# Designing a minibinder against a bacterial transcriptional repressor

A tyrosine flanked by arginines marked the binding site on this target, a transcriptional repressor from the Terrabacteria group. All structures and binding effects described here were computed, and none was measured.

Target sequence: MQRRNTKQRTLVLDAVRSRNDHPTAEDIYLDVRRQDDKISRATVYRNLRLLEDTHAITCVKAPGGDRFDLRLDAHAHVVCTECGAVIDATLPYDESADDAVATGTGYTVTGHSTIFTGICPNCQRTGNPEQ

Starting binder, 79 residues: QEERKEEIIEAVQELKEYMKRFGPYYPGDDLIFPAEEFIEGFENNQDDEFDEEDLEDFLEDAEFFMEEFEKMMRKIRRQ

Here is the predicted structure of the unmutated complex.
Amino acid sequence: MQRRNTKQRTLVLDAVRSRNDHPTAEDIYLDVRRQDDKISRATVYRNLRLLEDTHAITCVKAPGGDRFDLRLDAHAHVVCTECGAVIDATLPYDESADDAVATGTGYTVTGHSTIFTGICPNCQRTGNPEQ
Amino acid sequence: QEERKEEIIEAVQELKEYMKRFGPYYPGDDLIFPAEEFIEGFENNQDDEFDEEDLEDFLEDAEFFMEEFEKMMRKIRRQ
Repeated sequence: MQRRNTKQRTLVLDAVRSRNDHPTAEDIYLDVRRQDDKISRATVYRNLRLLEDTHAITCVKAPGGDRFDLRLDAHAHVVCTECGAVIDATLPYDESADDAVATGTGYTVTGHSTIFTGICPNCQRTGNPEQ
Repeated sequence: QEERKEEIIEAVQELKEYMKRFGPYYPGDDLIFPAEEFIEGFENNQDDEFDEEDLEDFLEDAEFFMEEFEKMMRKIRRQ
């Protein structure tokens, strides 16, 4: 018999892993509610932090709030400033940037993340009149 | 079980004090609504029968919010 905490954590993990659109915590909560209609936002948010802390998922610190990512490898993202959508960028991770920063500051550099901002193709097509 | 409920009630009261003190200075972190929902959910259902896992979840949730608000406070003081 599985403990409730383990079941709840598995539901949250599976919700993150079932998507590739970098969901918010609220998005994950709504997904998990379809499987467990009594689960609270607090429980979902707590499990997201635990999964991040244990390196089962990653968190993208994006404008407009945190997003969650099933990928564990370092990579770049693009955020749409109109709708908040987040995608993986095609830019390879630049390890030489870490080395340069370590040399210039004396820090032991453990990594970096890159966030681009822009307007997604869908928002470009719907256009926002500037008037 | 009653001792666990009292522990949760005390944690909820402490959380409410954090939110009252720091809620007006909220820097756009998305924790205010989930914390309010948690408090309302617990307080509105205090008369319900809860199993031990329910009580553990309430306590863990309260502790989670208090830790996150303390992290936010440290960030505010540094700025």

The binder's second helix met the target's Arg41 and Tyr45. Its third helix offered acidic side chains to the target's Arg4, Arg46 and Arg49, and aromatic rings around Ala42 and Tyr45. Each round introduced mutations into the working design, the best sequence up to that point.

## Round 1

Proline went in place of Glu53, a third-helix residue that had packed against the target's Arg4 and formed a salt bridge with it. The target was predicted to be bound worse, and the starting design stayed. No reliable pose emerged. Proline removed the charge and may also have distorted the helix.

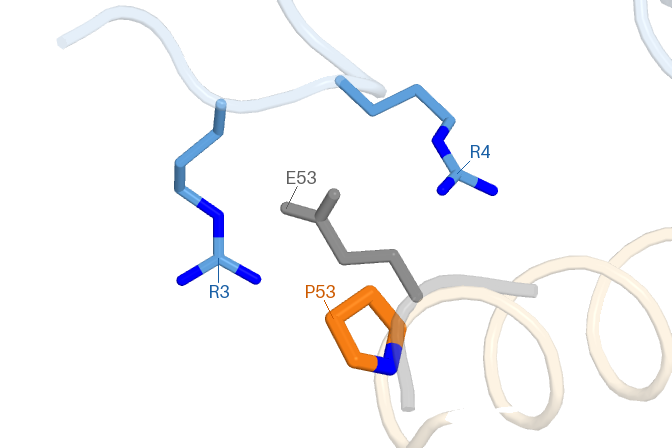
Proline (orange) in place of Glu53 (gray), overlaid on the earlier pose, with target Arg3 and Arg4 (blue). The close-ups each come from a single predicted structure, whose polar contacts are dashed; the discussion ignores those that don't recur across predictions.

## Round 2

Histidine went in place of Phe38, arginine in place of Asp51 and lysine in place of Glu53. Phe38, on the second helix, had grazed target Ala42, while Asp51, in a loop, had brushed Glu53's partner, target Arg4. The variant's affinity probably sank below the working design's in the model, and it was dropped. Its placement was uncertain, but the new positive charges may have repelled Arg4.

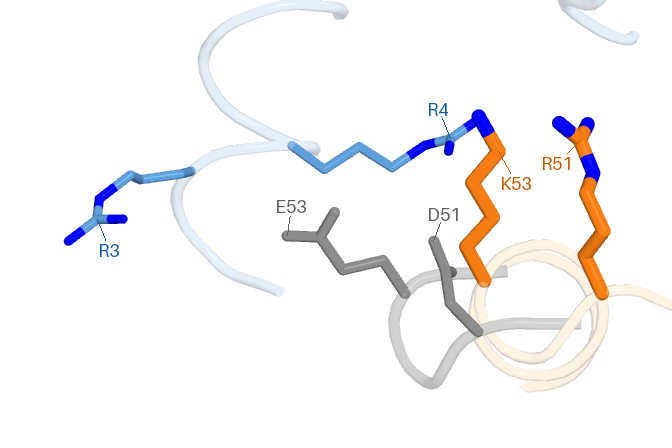
Lysine in place of Glu53 and arginine in place of Asp51, with target Arg3 and Arg4.

## Round 3

This round put asparagine in place of Leu31, aspartate in place of Glu60 and glutamate in place of Phe65. On the target, the old residues had respectively grazed Tyr45, paired with Arg46 and covered Ala42. Modelled binding appeared diminished, and nothing was kept. The pose was unresolved, though a carboxylate would plausibly be a poor partner for the methyl group of Ala42.

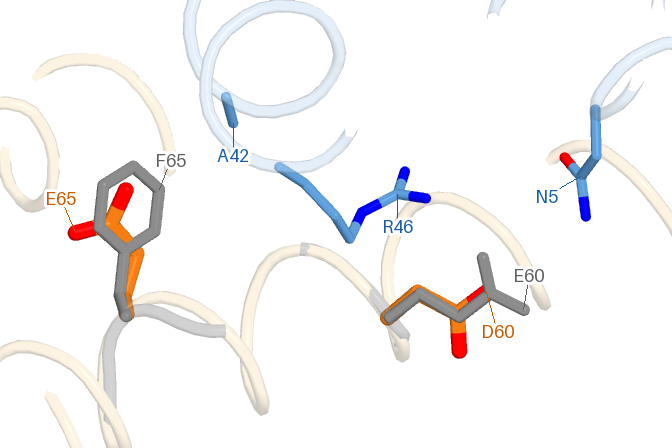
Aspartate in place of Glu60 and glutamate in place of Phe65, overlaid on the earlier pose with target Asn5, Ala42 and Arg46.

## Round 4

The third helix received lysine in place of Glu60, isoleucine in place of Phe64 and arginine in place of Phe65. Phe64 had lain against target Tyr45, Arg46 and Arg49, with Glu60 at Arg46 and Phe65 at Ala42. These mutations impaired predicted binding and were discarded. No dependable pose was found, and either charge repulsion or lost aromatic packing could have been responsible.

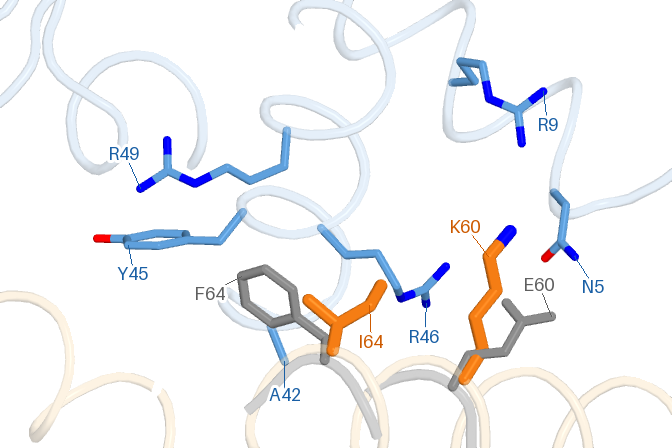
Isoleucine in place of Phe64 and lysine in place of Glu60, overlaid on the earlier pose with target residues including Tyr45, Arg46 and Arg49.

## Round 5

Leucine alone went in place of Glu60, which had made both packing contact and a salt bridge with target Arg46. The target was predicted to be bound far better, and this became the working design. Leu60 rested against Arg46 without any charge pairing. Arginine has a hydrocarbon stem, and covering it may have been worth more than the salt bridge, particularly as binder Asp61 already paired with that charge.

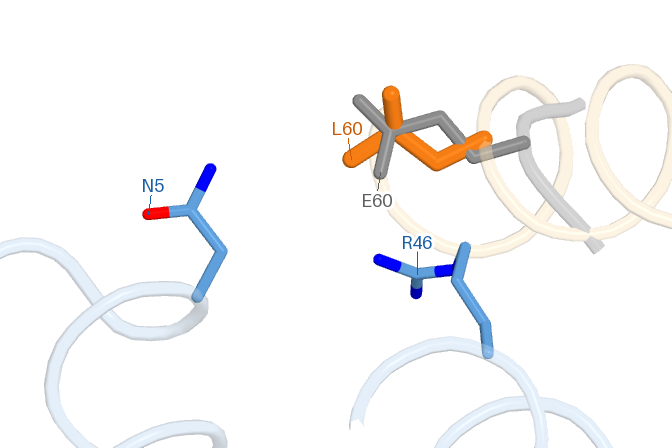
Leucine in place of Glu60, with target Asn5 and Arg46.

## Round 6

Glycine went in place of Pro27, a loop residue with no lasting target contact. Computed affinity probably stayed level, so proline remained. Glycine made no steady contact either, which likely explained the indifference.

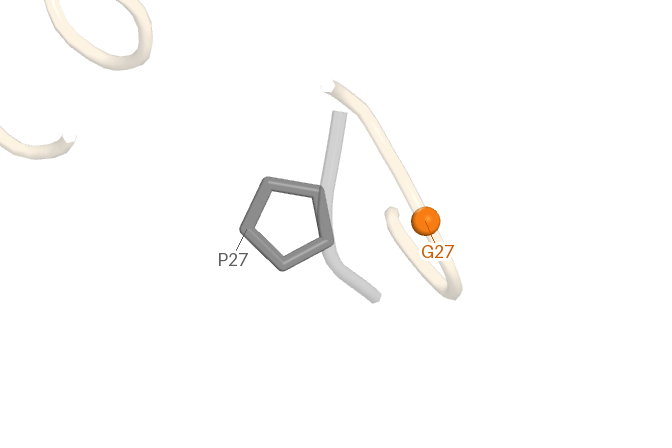
Glycine in place of Pro27, the old binder overlaid on the new pose, with no target residue near enough to draw.

## Round 7

The mutations were glycine in place of Glu37, arginine in place of Phe38 and asparagine in place of Lys71. Glu37 had paired with target Arg41, Phe38 had by now settled against target Ala42, and Lys71 had sat near the similarly charged target Arg49. Modelled binding appeared greatly diminished, and the set was rejected. Contacts could not be assigned, but removing an acid and adding an arginine near Arg41 probably worked against the site's positive charge.

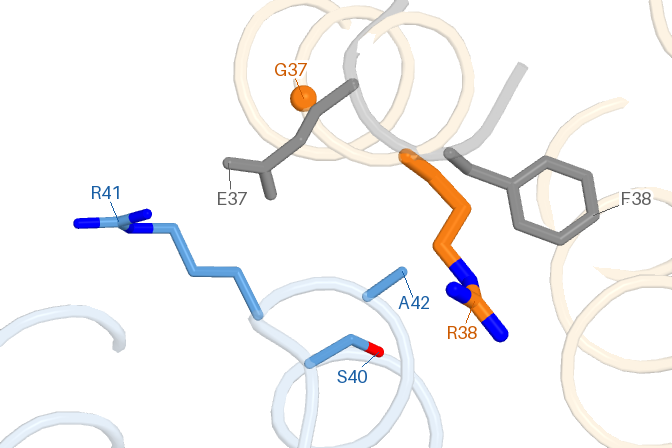
Arginine in place of Phe38 and glycine in place of Glu37, with target Ser40, Arg41 and Ala42.

## Round 8

Tryptophan went in place of Leu60, tyrosine in place of Phe64 and aspartate in place of Glu68. Together the old residues had covered target Tyr45, Arg46 and Arg49, with Glu68 salt-bridged to Arg49. The combination severely impaired predicted binding and was dropped. It gave no trustworthy pose. The larger rings may have crowded the site, or the shorter acid may have fallen short of Arg49.

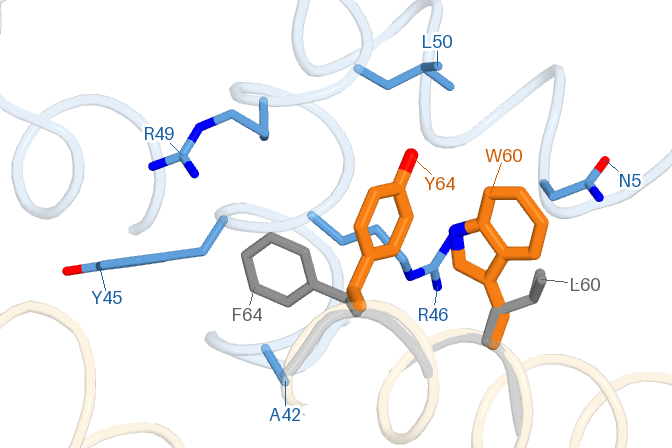
Tyrosine in place of Phe64 and tryptophan in place of Leu60, overlaid on the earlier pose with target residues including Tyr45, Arg46 and Arg49.

## Round 9

This round put tyrosine in place of Asp30, methionine in place of Glu53 and serine in place of Asp61. Asp30 had skimmed target Tyr45 and Asp66, and Glu53 had held target Arg4 through packing and a backbone hydrogen bond. Asp61 had touched the target's Ala42, hydrogen-bonded to Thr43 and paired with Arg46. The target was expected to be bound far worse, so the working design stood. No pose was convincing, and the loss of Asp61's network was only one possible cause.

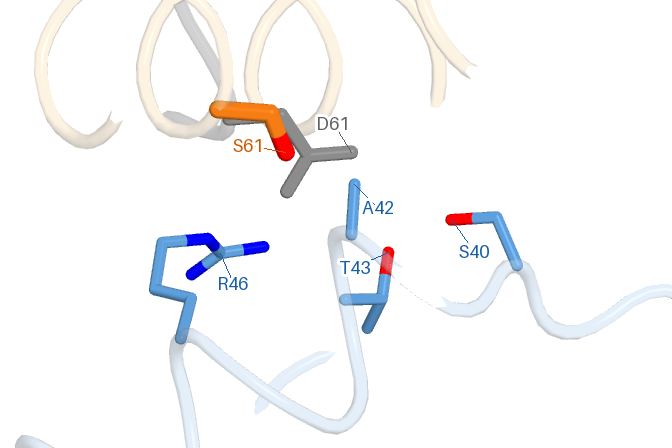
Serine in place of Asp61, with target Ser40, Ala42, Thr43 and Arg46.

## Round 10

Leucine went in place of Ala11, aspartate in place of Glu53 and alanine in place of Arg78. Only Glu53 had steadily engaged the target, at Arg4. Predicted affinity probably rose, and all three were carried forward. Asp53 kept the packing and backbone hydrogen bond, while Leu11 in the first helix and Ala78 in the third stayed off the interface. The contacts did not explain the gain.

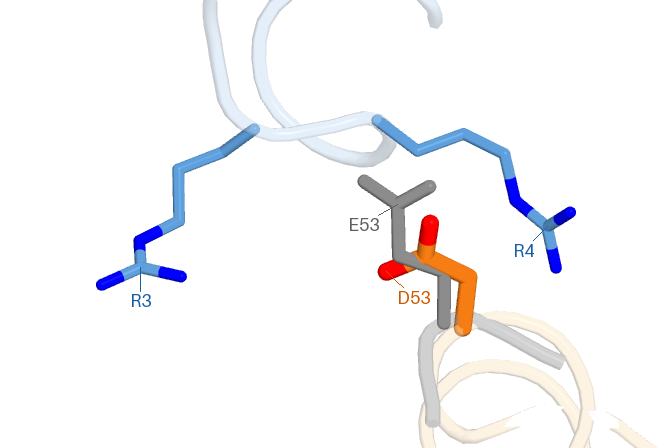
Aspartate in place of Glu53, with target Arg3 and Arg4.

## Round 11

The binder received glutamate in place of Asp30, glutamine in place of Glu68 and alanine in place of Arg74. Asp30 had just reached target Gly65, Glu68 had brushed target Arg49, and Arg74 had no regular partner. Computed binding appeared diminished, and none was retained.

Glu30 made a backbone hydrogen bond to target Tyr45 and a salt bridge with target Lys61, but pressed against the negative target Asp66. Gln68 and Ala74 lacked steady contacts. Although binder Asp54 gained a salt bridge with target Lys38, binder Phe33 and Glu37 let go of target Arg41, which may have outweighed the gains.

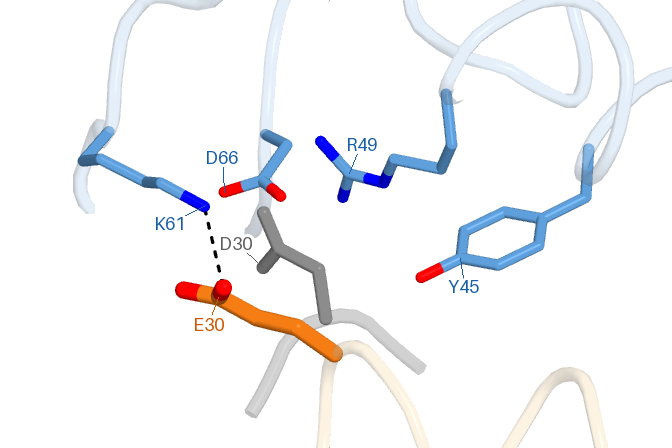
Glutamate in place of Asp30, the old binder overlaid on the new pose, with target Tyr45, Arg49, Lys61 and Asp66.

## Round 12

Tyrosine went in place of Phe33, alanine in place of Asp54 and glycine in place of Leu60. Their target partners had been Arg41, Arg4 (by salt bridge) and Arg46, respectively. The mutations sharply impaired predicted binding and were discarded. The pose was undetermined, but glycine would leave no side chain to cover Arg46 and could loosen the helix.

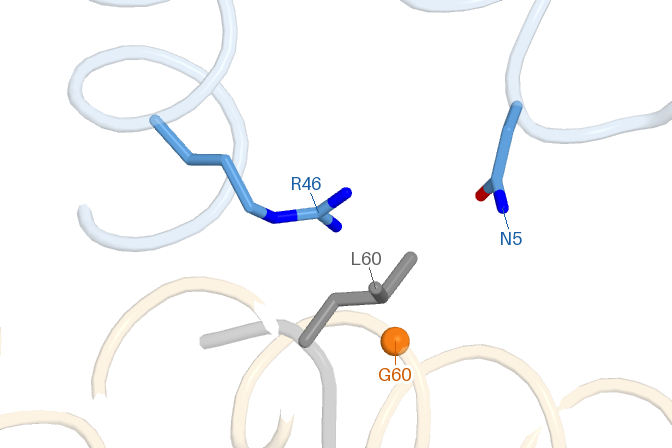
Glycine in place of Leu60, with target Asn5 and Arg46.

## Round 13

The third helix took methionine in place of Asp57, tryptophan in place of Leu60 and glutamate in place of Phe65. Asp57 had paired with target Arg4 and hydrogen-bonded to target Gln8, while the others had covered target Arg46 and Ala42. The target was predicted to be bound far worse, and nothing was kept. No reliable pose emerged. Trp60 and Glu65 had each appeared in an earlier unfavorable set, suggesting a poor fit, but neither was tested alone.

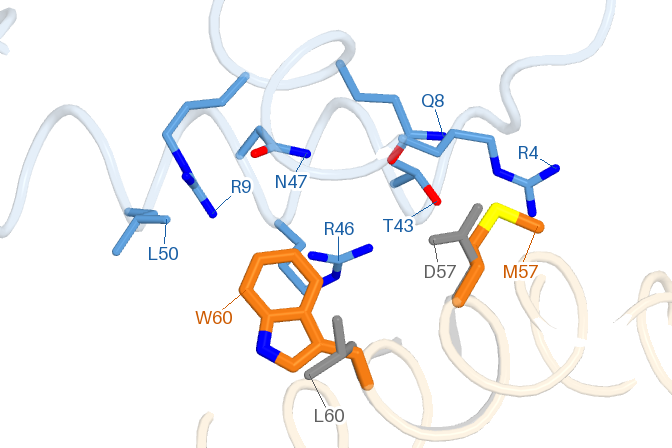
Methionine in place of Asp57 and tryptophan in place of Leu60, overlaid on the earlier pose with target residues including Arg4, Gln8 and Arg46.

## Round 14

Asparagine went in place of Asp61, the partner of target Ala42, Thr43 and Arg46. Modelled affinity probably stayed level, and aspartate remained. Asn61 kept those partners, with a hydrogen bond replacing the salt bridge to Arg46, while binder Asp57 lost its bond to target Gln8. Shape and hydrogen bonding therefore seemed more important than charge at this position.

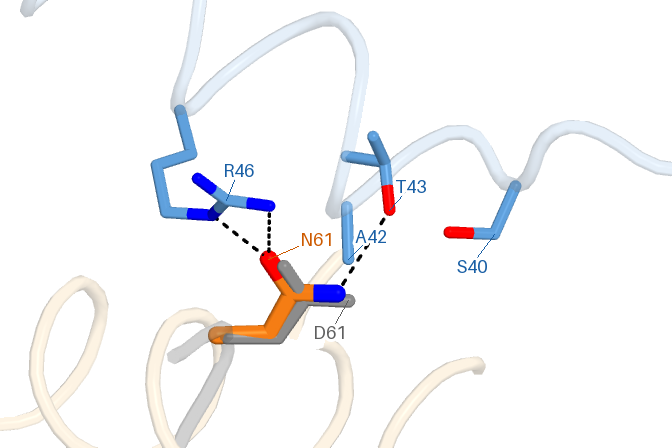
Asparagine in place of Asp61, with target Ser40, Ala42, Thr43 and Arg46.

## Round 15

The second helix received glutamate in place of Asp30, alanine in place of Leu31 and isoleucine in place of Pro34. The first two had only grazed target Gly65 and Tyr45, respectively, while Pro34 had rested on target Arg41 and Tyr45. Predicted binding appeared enhanced, and the variant became the working design.

All three new residues packed against Tyr45, and Ile34 also reached target Arg41 and Ala42. This broader packing plausibly outweighed Glu30's nearness to target Asp66 and binder Phe33's lost contact with Arg41, though no single mutation could be credited.

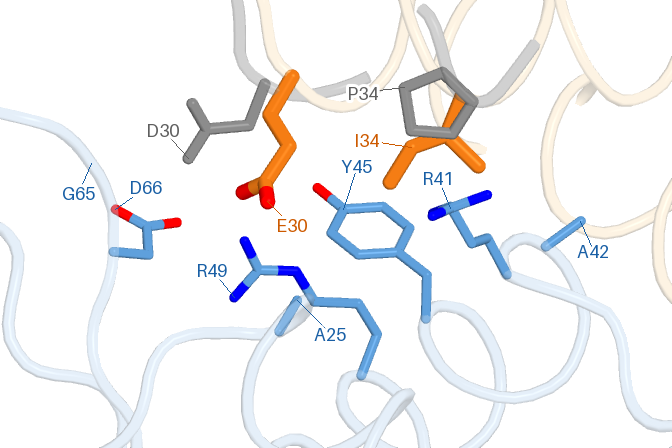
Isoleucine in place of Pro34 and glutamate in place of Asp30, with target residues including Arg41, Ala42, Tyr45 and Asp66.

## Round 16

Isoleucine went in place of Glu30, valine in place of Asp57 and tyrosine in place of Phe65. On the target, Glu30 had met Tyr45, Asp57 had held Arg4 and Gln8, and Phe65 had covered Ala42. The set impaired computed binding and was dropped.

Ile30 stayed on Tyr45, Val57 touched target Asn5 and Thr43, and Tyr65 added packing on Tyr45 and a hydrogen bond to Ala42's backbone. New salt bridges formed elsewhere, but perhaps could not offset losing Asp57's polar bonds and binder Asp53's backbone hydrogen bond to Arg4.

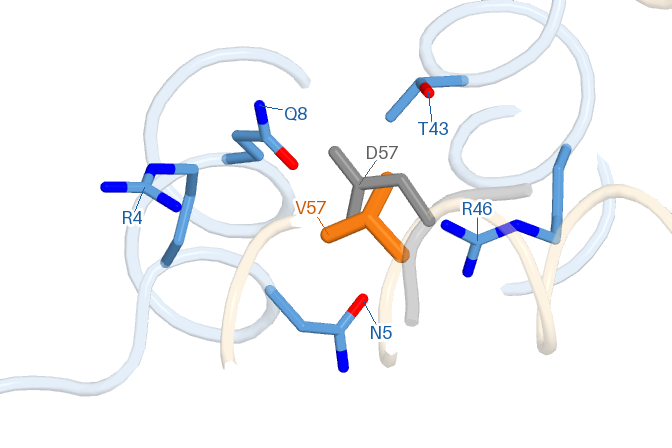
Valine in place of Asp57, with target Arg4, Asn5, Gln8, Thr43 and Arg46.

## Round 17

This round combined asparagine in place of Asp61, lysine in place of Met73 and glutamate in place of Arg77. Only Asp61 had engaged the target, at Ala42, Thr43 and Arg46. The target was expected to be bound about as well as before, so the working design stood. Asn61 hydrogen-bonded to Thr43 and Arg46. Binder Asp57 traded its bonds with target Arg4 and Gln8 for Thr43 and Arg46, possibly supplying the missing charge.

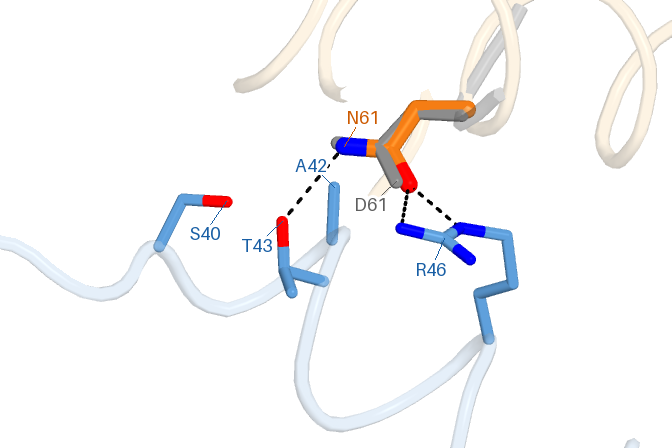
Asparagine in place of Asp61, with target Ser40, Ala42, Thr43 and Arg46.

## Round 19's predecessor

## Round 18

Alanine went in place of Glu30, serine in place of Ile34 and isoleucine in place of Leu60. Between them, the old residues had covered target Arg41, Ala42, Tyr45 and Arg46. Predicted affinity probably sank far below the working design's, and the variant was rejected. It could not be placed reliably. The smaller side chains may have uncovered Tyr45, and isoleucine's branching may have fitted Arg46 less well.

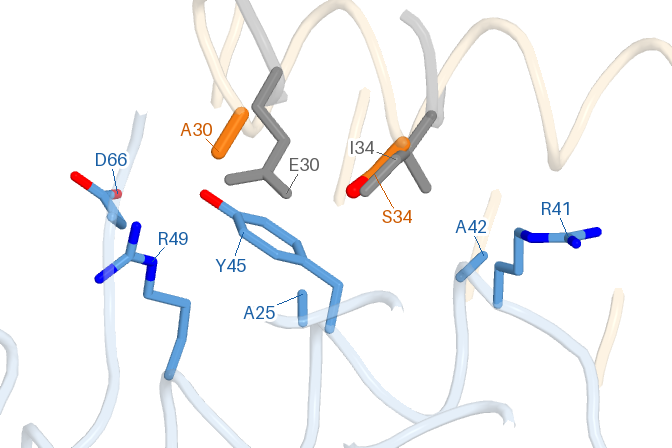
Alanine in place of Glu30 and serine in place of Ile34, with target residues including Arg41, Ala42 and Tyr45.

## Round 19

Tyrosine went in place of Asp29, asparagine in place of Asp61 and lysine in place of Glu67. Asp61 had met target Ala42, Thr43 and Arg46, whereas Asp29 in a loop and Glu67 on the third helix had no steady partners. Modelled binding appeared unaffected, and the mutations were not adopted. Tyr29 and Lys67 stayed clear of the target. Asn61 hydrogen-bonded to Thr43 and Arg46, and binder Asp57 again switched to those residues, perhaps compensating.

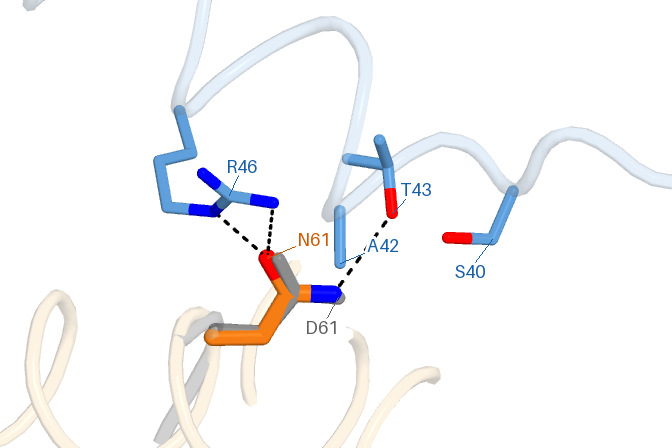
Asparagine in place of Asp61, with target Ser40, Ala42, Thr43 and Arg46.

## The resulting design

The best design came from round 15: QEERKEEIIELVQELKEYMKRFGPYYPGDEAIFIAEEFIEGFENNQDDEFDEDDLEDFLLDAEFFMEEFEKMMRKIRAQ

It carried Leu11, Glu30, Ala31, Ile34, Asp53, Leu60 and Ala78. It was predicted to bind far better than the starting design, with a confidently modelled interface.

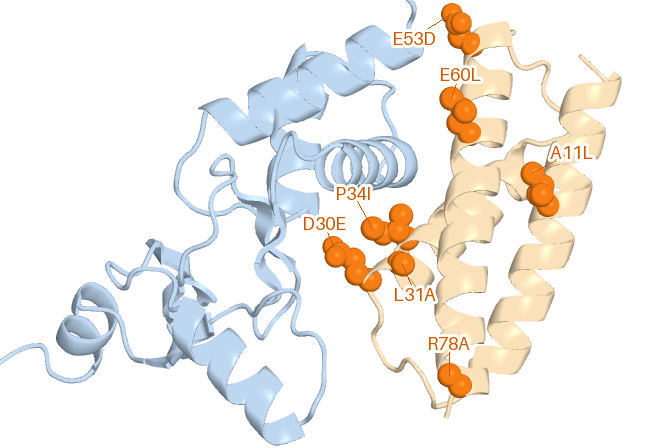
The final complex, with the target pale blue, the binder pale orange and side chains that differ from the start as orange spheres.

## What the target wanted from a binder

The predictions favored nonpolar packing bordered by acids. The clearest case was binder position 60, where leucine against target Arg46 far outdid glutamate. The binder's Phe64 spanned target Tyr45, Arg46 and Arg49, and its Phe38 and Phe65 covered target Ala42. On the second helix, Glu30, Ala31 and the hydrophobic Ile34 were favored as a group around target Tyr45.

The preferred polar arrangement put binder Glu37 at target Arg41, and binder Asp53, Asp54 and Asp57 around target Arg4. Binder position 61 accepted either aspartate or asparagine as a compact partner for target Thr43 and Arg46.

The predictions argued against proline at binder position 53. On the weaker evidence of combined mutations, they also disfavored positive charges facing the target's arginines, charged residues over target Ala42, tryptophan or glycine at binder position 60, serine at 34 or 61, and nonpolar replacements for binder Asp57.